# Antibody variants against a cytochrome c5 family protein

Our target is a cytochrome c5 family protein, with this sequence: MSKEAIEKRIEPAAQHYVAGEQSDQQASSGGGARSGEQVYNPFCAACHTSGVMGAPKINNAEDWEPRLAQGMDTVLSHAINGYNAMPPKGTCSDCSDDEIQAAIDYMIADI

Here is our starting antibody Fv, its heavy (H:) and light (L:) chains each numbered sequentially: VH: QITLKESGPTLVKPTQTLTLTCTVSGFSLTHYLIHWIRQPPGKALEWLGVIDSGDNKGYNAAFMSRLTITKDNSKNQVVLTMNNMDPVDTATYYCAREDRARGYLDYWGQGTLVTVSS VL: DIQMTQSPSSLSASVGDRVTITCKASQDIYIDLAWYQQKPGKAPKLLIYLASTRFTGVPDRFSGSGYGTDFTFTISSLQPEDIATYFCQQSTRLPWTFGQGTKLEIK

Here is the predicted structure of the unmutated complex.
């Protein structure tokens, strides 16, 4: 983990800052920030697919309704800073706030 | 209709293991989380731990070396086991429920006072 | 751990008085705060969650407000049946933590 993105090595697509070089941008192939699904699968799914510790399940309206009623700003702040058993950013330390928002949008898309 | 009730011994000797059972009615343990909380006489409530609908557990680090929470959905029971009891563990022990990590305990048991003394 | 500090630790008021209790968190808990009422020998009862939302069946003389670290619980017109200890609880971080309680008595 770590990654993610990171991983790897060689190439990978791997990512580096050498006096101004962008190494971690290898995880963003295709022109920029990760989609909600690309963040969800490695960082959110372990808890949000089955509802571990009461995490709201992906696309489950009953689970998400009370959290959304608090306002999206609160939902996003909890996701970024951690809430209850949820670690900050779901452990995605290199995710931007927009990427975390995209993951939330992905989890509620079919509600 | 929704009830939780703690049962078990009220007097325990130092070093013994405490086992408390929370029996629930009016809701399913497959949909709710159950928390254990205690209140030492004259002191603030202390959160001990939680078990979720899928048997995942969270424990307060101050107690986790001697604390175990288990449950049996078919019997509507959640069990707290706390090893190596000490007189400072004298408290009223409560179980309480939470709906899907909403962050509050909507129904509590009546509590059971456990005294730890020689 | 997030420490919850309640003020005052006890107070005495007359029927009909407005009562205010405060709860302060040692770090930002957003609106992740609940208020409970506990009468002697009884289980706690949930009154307010998410800082300001009354639980089902709770009379509207009970209210809450606040965001971040500073929270207020108010009884707008004290009734005789409101004799109890009141305490706050944060849910932003595990372990959940509680204020030490405010014992409310009627003169």
């Amino acid at each position: 983990m770590s990654k993610e993105a990171i991983e790897k090595r060689i190439e990978p697509a791997a990512q580096h800052y050498v006096a101004g070089e962008q190494s971690d941008q290898q995880a963003s192939s295709g022109g920029g920030a990760r989609s909600g699904e690309q963040v969800y699968n490695p960082f959110c799914a372990a808890c949000h697919t089955s509802g571990v510790m009461g995490a709201p399940k992906i696309n489950n309206a009953e689970d998400w309704e009370p959290r959304l009623a608090q306002g999206m700003d609160t939902v996003l702040s909890h996701a970024i800073n951690g809430y209850n058993a949820m670690p900050p950013k779901g452990t995605c330390s290199d995710c931007s706030d927009d990427e975390i928002q995209a993951a939330i949008d992905y989890m509620i898309a079919d509600i | 209709q929704i009830t939780l009730k703690e049962s078990g011994p009220t007097l325990v000797k130092p070093t013994q293991t405490l086992t408390l059972t929370c029996t629930v009615s009016g809701f399913s343990l497959t949909h709710y989380l159950i928390h254990w909380i205690r209140q030492p006489p004259g002191k603030a409530l202390e959160w001990l731990g939680v078990i979720d609908s899928g048997d995942n557990k969270g424990y307060n680090a101050a107690f986790m070396s001697r604390l175990t929470i288990t449950k049996d959905n078919s019997k509507n029971q959640v069990v707290l086991t706390m090893n190596n009891m000490d007189p400072v563990d004298t408290a009223t022990y409560y179980c309480a429920r939470e709906d899907r990590a909403r962050g509050y305990l909507d129904y509590w048991g009546q509590g059971t006072l456990v005294t730890v003394s020689s | 751990d997030i420490q919850m500090t309640q003020s005052p630790s006890s107070l005495s008021a007359s029927v009909g008085d407005r009562v205010t209790i405060t709860c302060k968190a040692s770090q930002d808990i957003y609106i992740d705060l609940a208020w409970y009422q506990q009468k002697p020998g009884k289980a706690p009862k949930l009154l307010i969650y998410l800082a300001s939302t009354r639980f089902t069946g709770v009379p509207d003389r009970f209210s809450g407000s606040g965001y971040g670290t500073d929270f207020t619980f108010t009884i707008s017109s004290l009734q005789p049946e409101d004799i109890a200890t009141y305490f706050c609880q944060q849910s932003t971080r595990l372990p959940w933590t509680f204020g030490q309680g405010t014992k409310l008595e009627i003169k």

All the structures and binding effects we discuss are predicted by computation, not measured at the bench.

## The heavy-chain loops

Our first candidate is H:L33Y, in CDR-H1, where the leucine rests against target M53. Introduced into the binder, this mutation lowers predicted affinity, so the starting design remains the parent, the design we build on and compare against. The variant cannot be placed reliably on the target. Perhaps a rigid aromatic ring is too bulky beside the methionine.

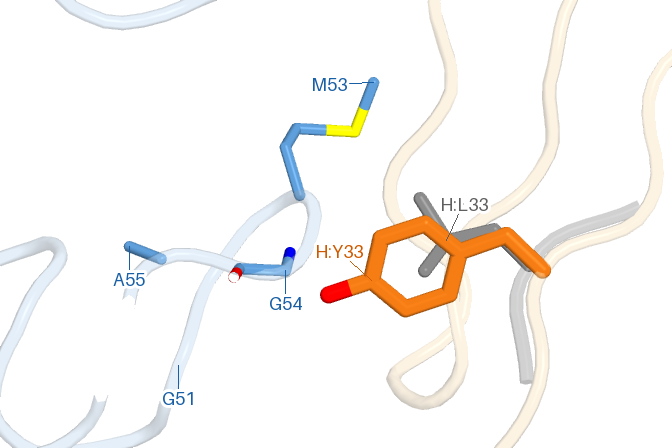
H:L33Y is overlaid on the parent's pose near target M53, with the old side chain gray, the new one orange and target residues blue. These views use one predicted model apiece and draw its polar contacts as dashes; only those that persist from model to model count as bonds in the text.

Next comes H:R102K, in CDR-H3, where the arginine lies against target P66. Here predicted binding is essentially unaffected, and we keep the parent. Lysine also reaches P66, while H:R100 gains a hydrogen bond to the backbone of target E62. Either long side chain seems able to cover the proline.

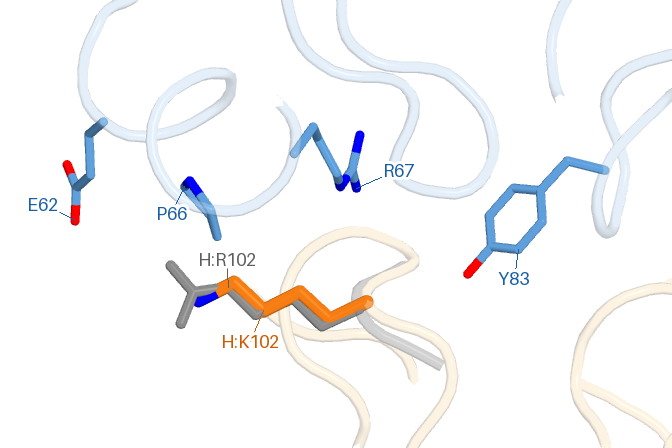
H:R102K is shown with target E62, P66, R67 and Y83.

In CDR-H2, H:V50I enlarges a valine that only grazes target M53. This mutation has a neutral influence on modelled binding, and the parent stays. Isoleucine does make fuller contact with M53, but apparently that adds little.

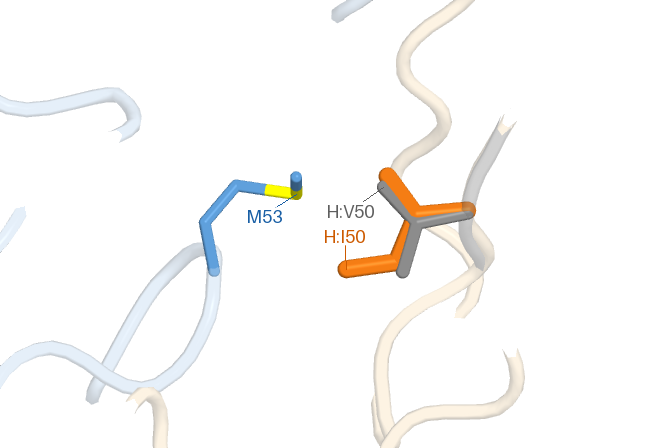
H:V50I appears beside target M53, with the parent overlaid on the new pose.

In the same loop, consider H:D52W. The aspartate sits against target M53 and hydrogen-bonds to its backbone. The variant shows far poorer predicted binding and is dropped. We have no dependable structure for it, but tryptophan plausibly both crowds the site and gives up the hydrogen bond.

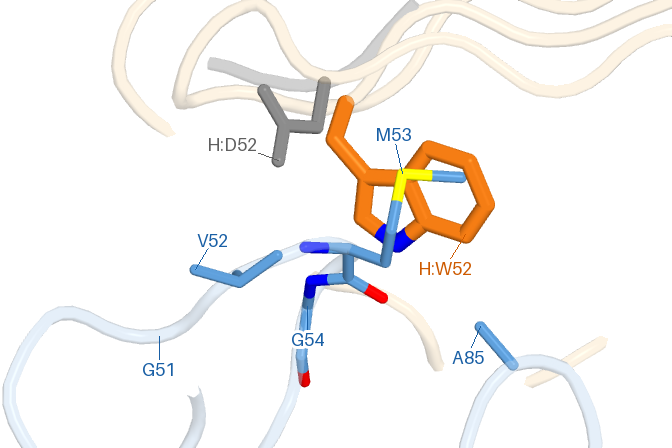
H:D52W is overlaid on the parent's pose near target V52, M53 and G54.

## CDR-L3 and the heavy-chain contacts

Now take L:S91L + L:L94Q, in CDR-L3. The serine brushes target Y83 and N84, and the leucine lies against target N84 and A85. The prediction classes this pair as affinity-neutral, so the parent stands. L:L91 makes a backbone-to-backbone hydrogen bond with N84, L:Q94 touches and hydrogen-bonds to it, and L:W96 settles against it too. However, the A85 contact goes, as do the hydrogen bonds from H:A101 to target Y83 and from L:Y30 to target N81. Gains and losses may simply cancel.

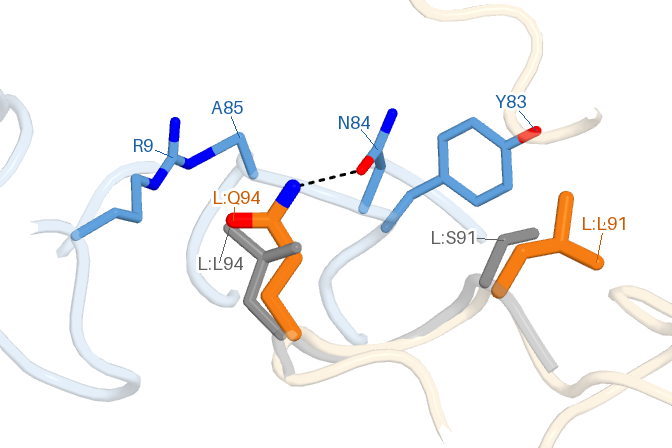
L:S91L + L:L94Q appears near target Y83, N84 and A85, with the parent overlaid on the new pose.

What about H:R100K? This CDR-H3 arginine leans on target E62, forms salt bridges with E62 and D63, and hydrogen-bonds through its backbone to target R67. With lysine introduced, predicted affinity is conserved, and we retain the parent. The salt bridges and backbone bond survive, while the packing shifts to D63. That suggests the positive charge matters more than which side chain delivers it.

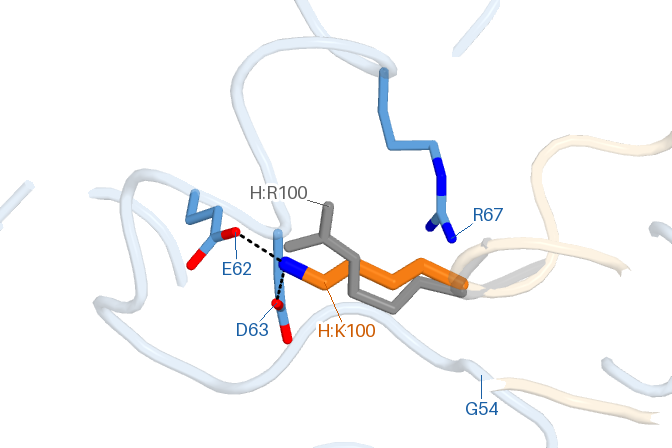
H:R100K is shown with target E62, D63 and R67.

H:D52N + H:A101I changes two loops together. The aspartate, you recall, holds the backbone of target M53. The alanine nestles against target G54, and its backbone hydrogen-bonds to target R67 and Y83. For this pair, predicted binding suffers badly, and neither mutation is kept. No trustworthy pose emerges. Isoleucine might crowd the glycine, or asparagine might weaken the hold on M53, but this candidate cannot separate the two.

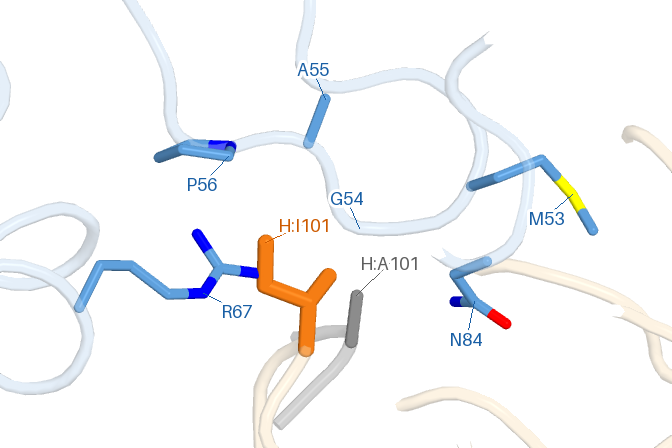
H:A101I is overlaid on the parent's pose near target G54, A55 and R67.

## CDR-L1 and CDR-L3

Over in CDR-L1, L:D32Q replaces an aspartate that hydrogen-bonds to target H78 and rests against target Y83. This mutation strongly disfavors binding in the model, so we stay with the parent. The new contacts are uncertain. Glutamine is longer and uncharged, and either difference could spoil the pairing with the histidine.

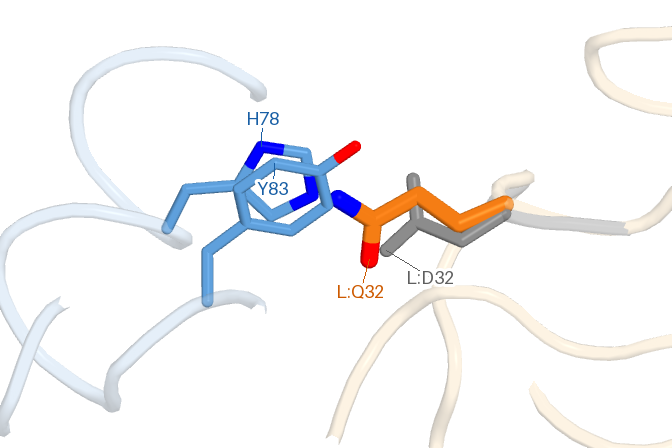
L:D32Q is overlaid on the parent's pose beside target H78 and Y83.

Our next candidate is L:Y30R + L:R93L. The tyrosine lies across target S77 and H78 and hydrogen-bonds to N81, while the arginine bonds to the target backbone at N81 and G82. The variant shows poorer predicted binding and is set aside. Its placement is unresolved, though we know that leucine's side chain cannot donate hydrogen bonds and that arginine lacks an aromatic ring. Either mutation, or both, could be responsible.

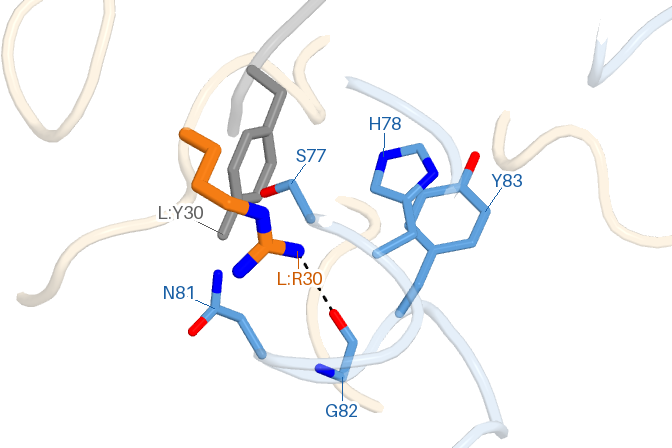
L:Y30R is shown with target S77, H78 and N81.

L:L94H returns to the leucine that covers target N84 and A85. It is classed as affinity-reducing in the prediction, and the parent remains. The model settles on no clear arrangement. Since flexible glutamine is tolerated here, at least alongside L:S91L, the trouble may be histidine's rigid ring more than its polarity.

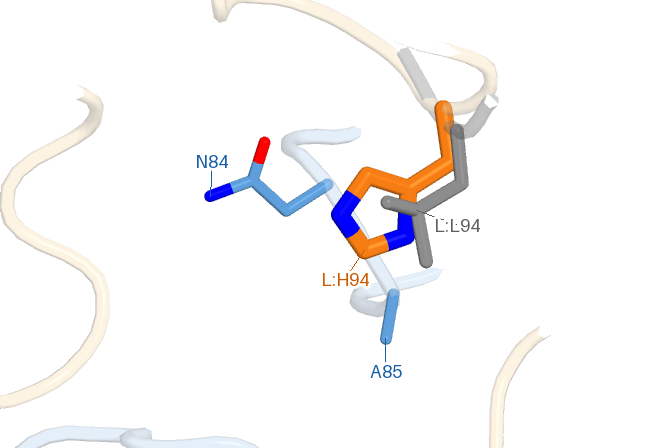
L:L94H is shown beside target N84 and A85.

## CDR-H2 along target S50 to M53

Now we take H:D52N alone, again at the aspartate that bonds to the backbone of target M53. Introduced by itself, it sharply compromises predicted affinity and is not kept. There is no reliable pose to inspect, but the substitution is informative. Asparagine is nearly the same size, yet it removes the charge and swaps an accepting oxygen for a donating nitrogen. Together with the tryptophan result, this suggests that the carboxylate itself matters. It could also account for the earlier pair's loss, leaving the effect of H:A101I unknown.

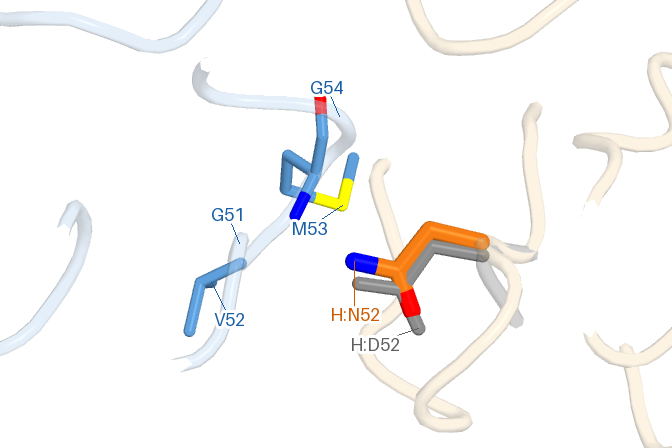
H:D52N is overlaid on the parent's pose near target G51, V52 and M53.

Two residues along, H:G54L puts a side chain on a glycine that has no consistent contact with the target. Here predicted binding improves, and this candidate becomes the parent. The leucine reaches target S50 and V52, probably burying nonpolar surface that glycine leaves exposed.

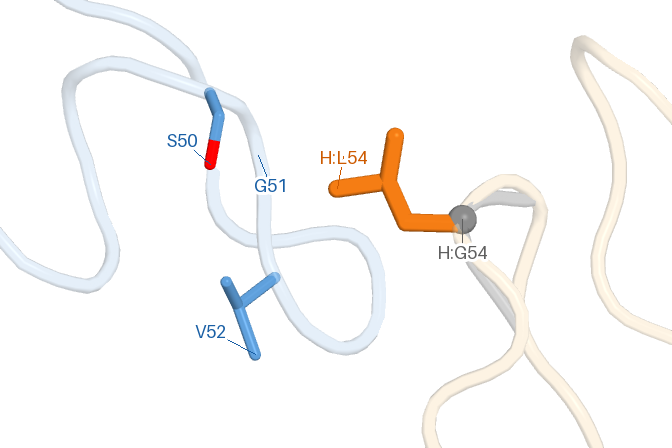
H:G54L appears near target S50, G51 and V52, with the previous parent overlaid on the new pose.

## CDR-L1 and the target helix

L:I31G removes the side chain from an isoleucine that makes no lasting contact with the target. This mutation strongly favors predicted binding, and we carry it forward with H:G54L. The glycine itself only skims target Q70, but other residues engage. L:Y30 now rests on target T74, L:D32 hydrogen-bonds to Q70, and the framework residue L:Y67 hydrogen-bonds to T74. Meanwhile, H:V50 loses its contact with target M53. A reasonable inference is that less bulk, or more backbone freedom, lets the light chain settle against the helix.

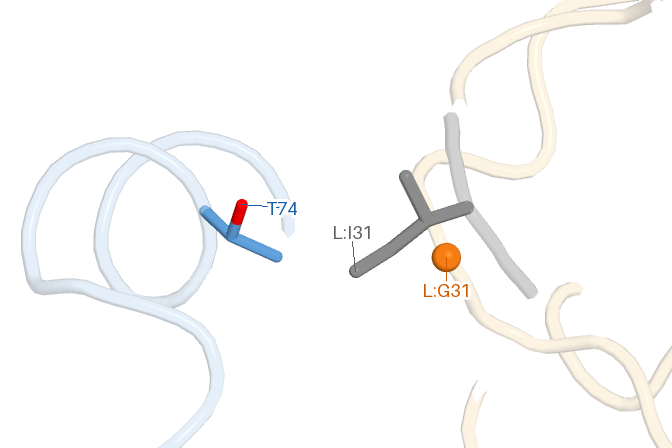
L:I31G is shown with target T74.

## CDR-H2 and the light-chain contacts

Back in CDR-H2, H:L54Y replaces the leucine lying against target S50 and V52. The variant shows about the same predicted binding, so the parent is unchanged. Tyrosine keeps that packing and adds a hydrogen bond to the S50 backbone, which may only replace a bond that water would otherwise make.

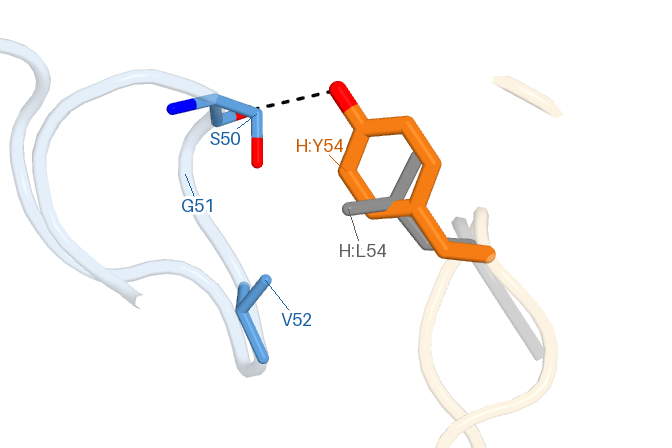
H:L54Y is shown with target S50, G51 and V52.

H:L54Y + H:G58M combines that same mutation with one at a glycine just within reach of target M53. The prediction classes the pair as affinity-enhancing, and both enter the parent. H:Y54 makes the contacts we just described, while H:M58 and H:V50 now press against M53, and H:N56 lets go of target V52. Because tyrosine alone is neutral, the gain probably comes from the methionine, at least in this combination. Its flexible, nonpolar chain may help enclose M53.

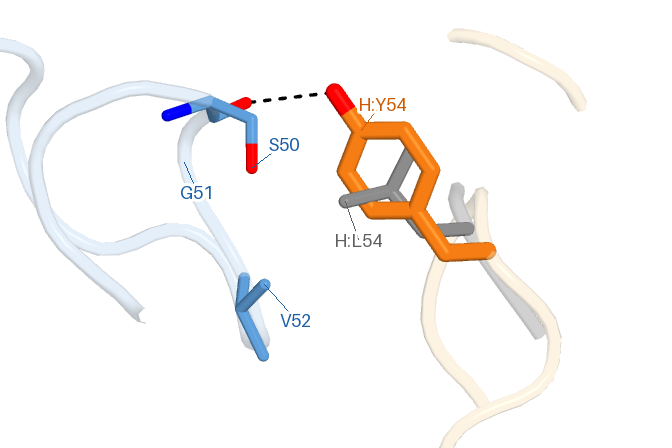
H:L54Y, from the paired candidate, is shown beside target S50, G51 and V52.

Then we have H:Y54F + L:L50I. The tyrosine covers target S50 and V52 and bonds to the S50 backbone, and the CDR-L2 leucine touches target Q70. Introduced together, these mutations leave predicted affinity about level, and we keep the parent. Both new residues preserve the packing, though phenylalanine loses the hydrogen bond. Again, covering this patch seems to matter more than bonding to it.

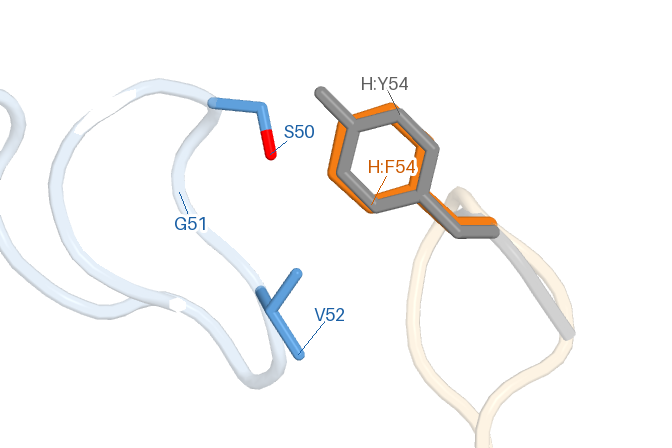
H:Y54F is shown with target S50, G51 and V52.

In CDR-L1, L:Y30P replaces the tyrosine that now spans target T74, S77 and H78 and hydrogen-bonds to N81. With this mutation, predicted binding suffers, and the parent holds. Proline makes only glancing contact with T74 and H78. Elsewhere, the H:R100 backbone gains a hydrogen bond to target R67, and H:R102 loses one to the backbone of target E62. The likely cost is the missing ring against the helix, though proline may also constrain the loop.

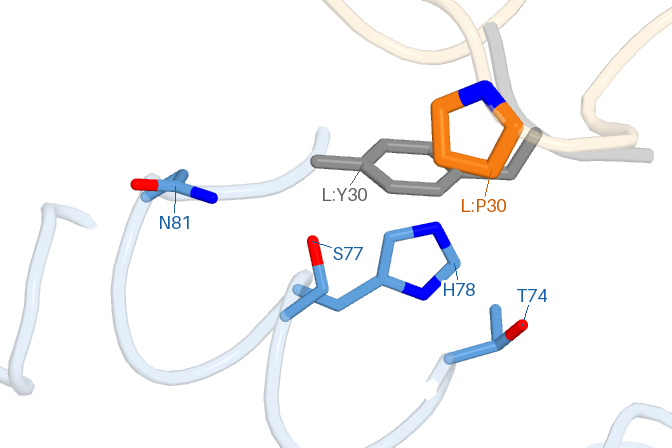
L:Y30P is shown with target T74, S77, H78 and N81.

## What this target wants

Our best design overall carries H:G54Y + H:G58M + L:I31G. It is predicted to bind far better than the start, with moderate confidence in the modelled interface.

Here is its sequence: VH: QITLKESGPTLVKPTQTLTLTCTVSGFSLTHYLIHWIRQPPGKALEWLGVIDSYDNKMYNAAFMSRLTITKDNSKNQVVLTMNNMDPVDTATYYCAREDRARGYLDYWGQGTLVTVSS VL: DIQMTQSPSSLSASVGDRVTITCKASQDIYGDLAWYQQKPGKAPKLLIYLASTRFTGVPDRFSGSGYGTDFTFTISSLQPEDIATYFCQQSTRLPWTFGQGTKLEIK

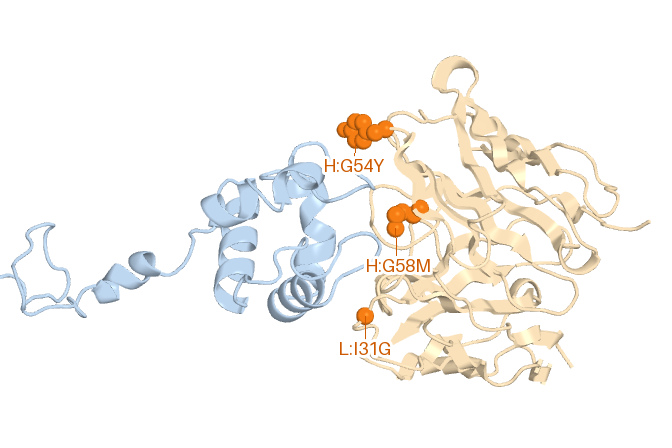
The whole final complex shows the target in pale blue and the binder in pale orange, with side chains that differ from the start as orange spheres.

So what should you take away? Around target M53, the predictions favor nonpolar side chains, namely H:L33, H:V50 and H:M58, with aspartate at H:52 holding the target backbone. At H:54 they favor a sizeable side chain over target S50 and V52, and leucine, tyrosine and phenylalanine all appear to serve.

Opposite target E62 and D63, they support a positive charge at H:100, with either arginine or lysine accepted there and at H:102. Along the target helix from Q70 to N81, they favor tyrosine at L:30, aspartate at L:32 and glycine between them. CDR-L3 completes the modelled interface, with L:T92, L:R93 and L:W96 hydrogen-bonding along target N81 to N84, and L:L94 covering N84 and A85.

The predictions argue most strongly against replacing H:D52 or L:D32, even with a related amide. They also discourage tyrosine at H:33, histidine at L:94 and proline at L:30. Overall, they favor keeping the polar anchors, adding nonpolar cover around target V52 and M53, and giving CDR-L1 room beside the helix.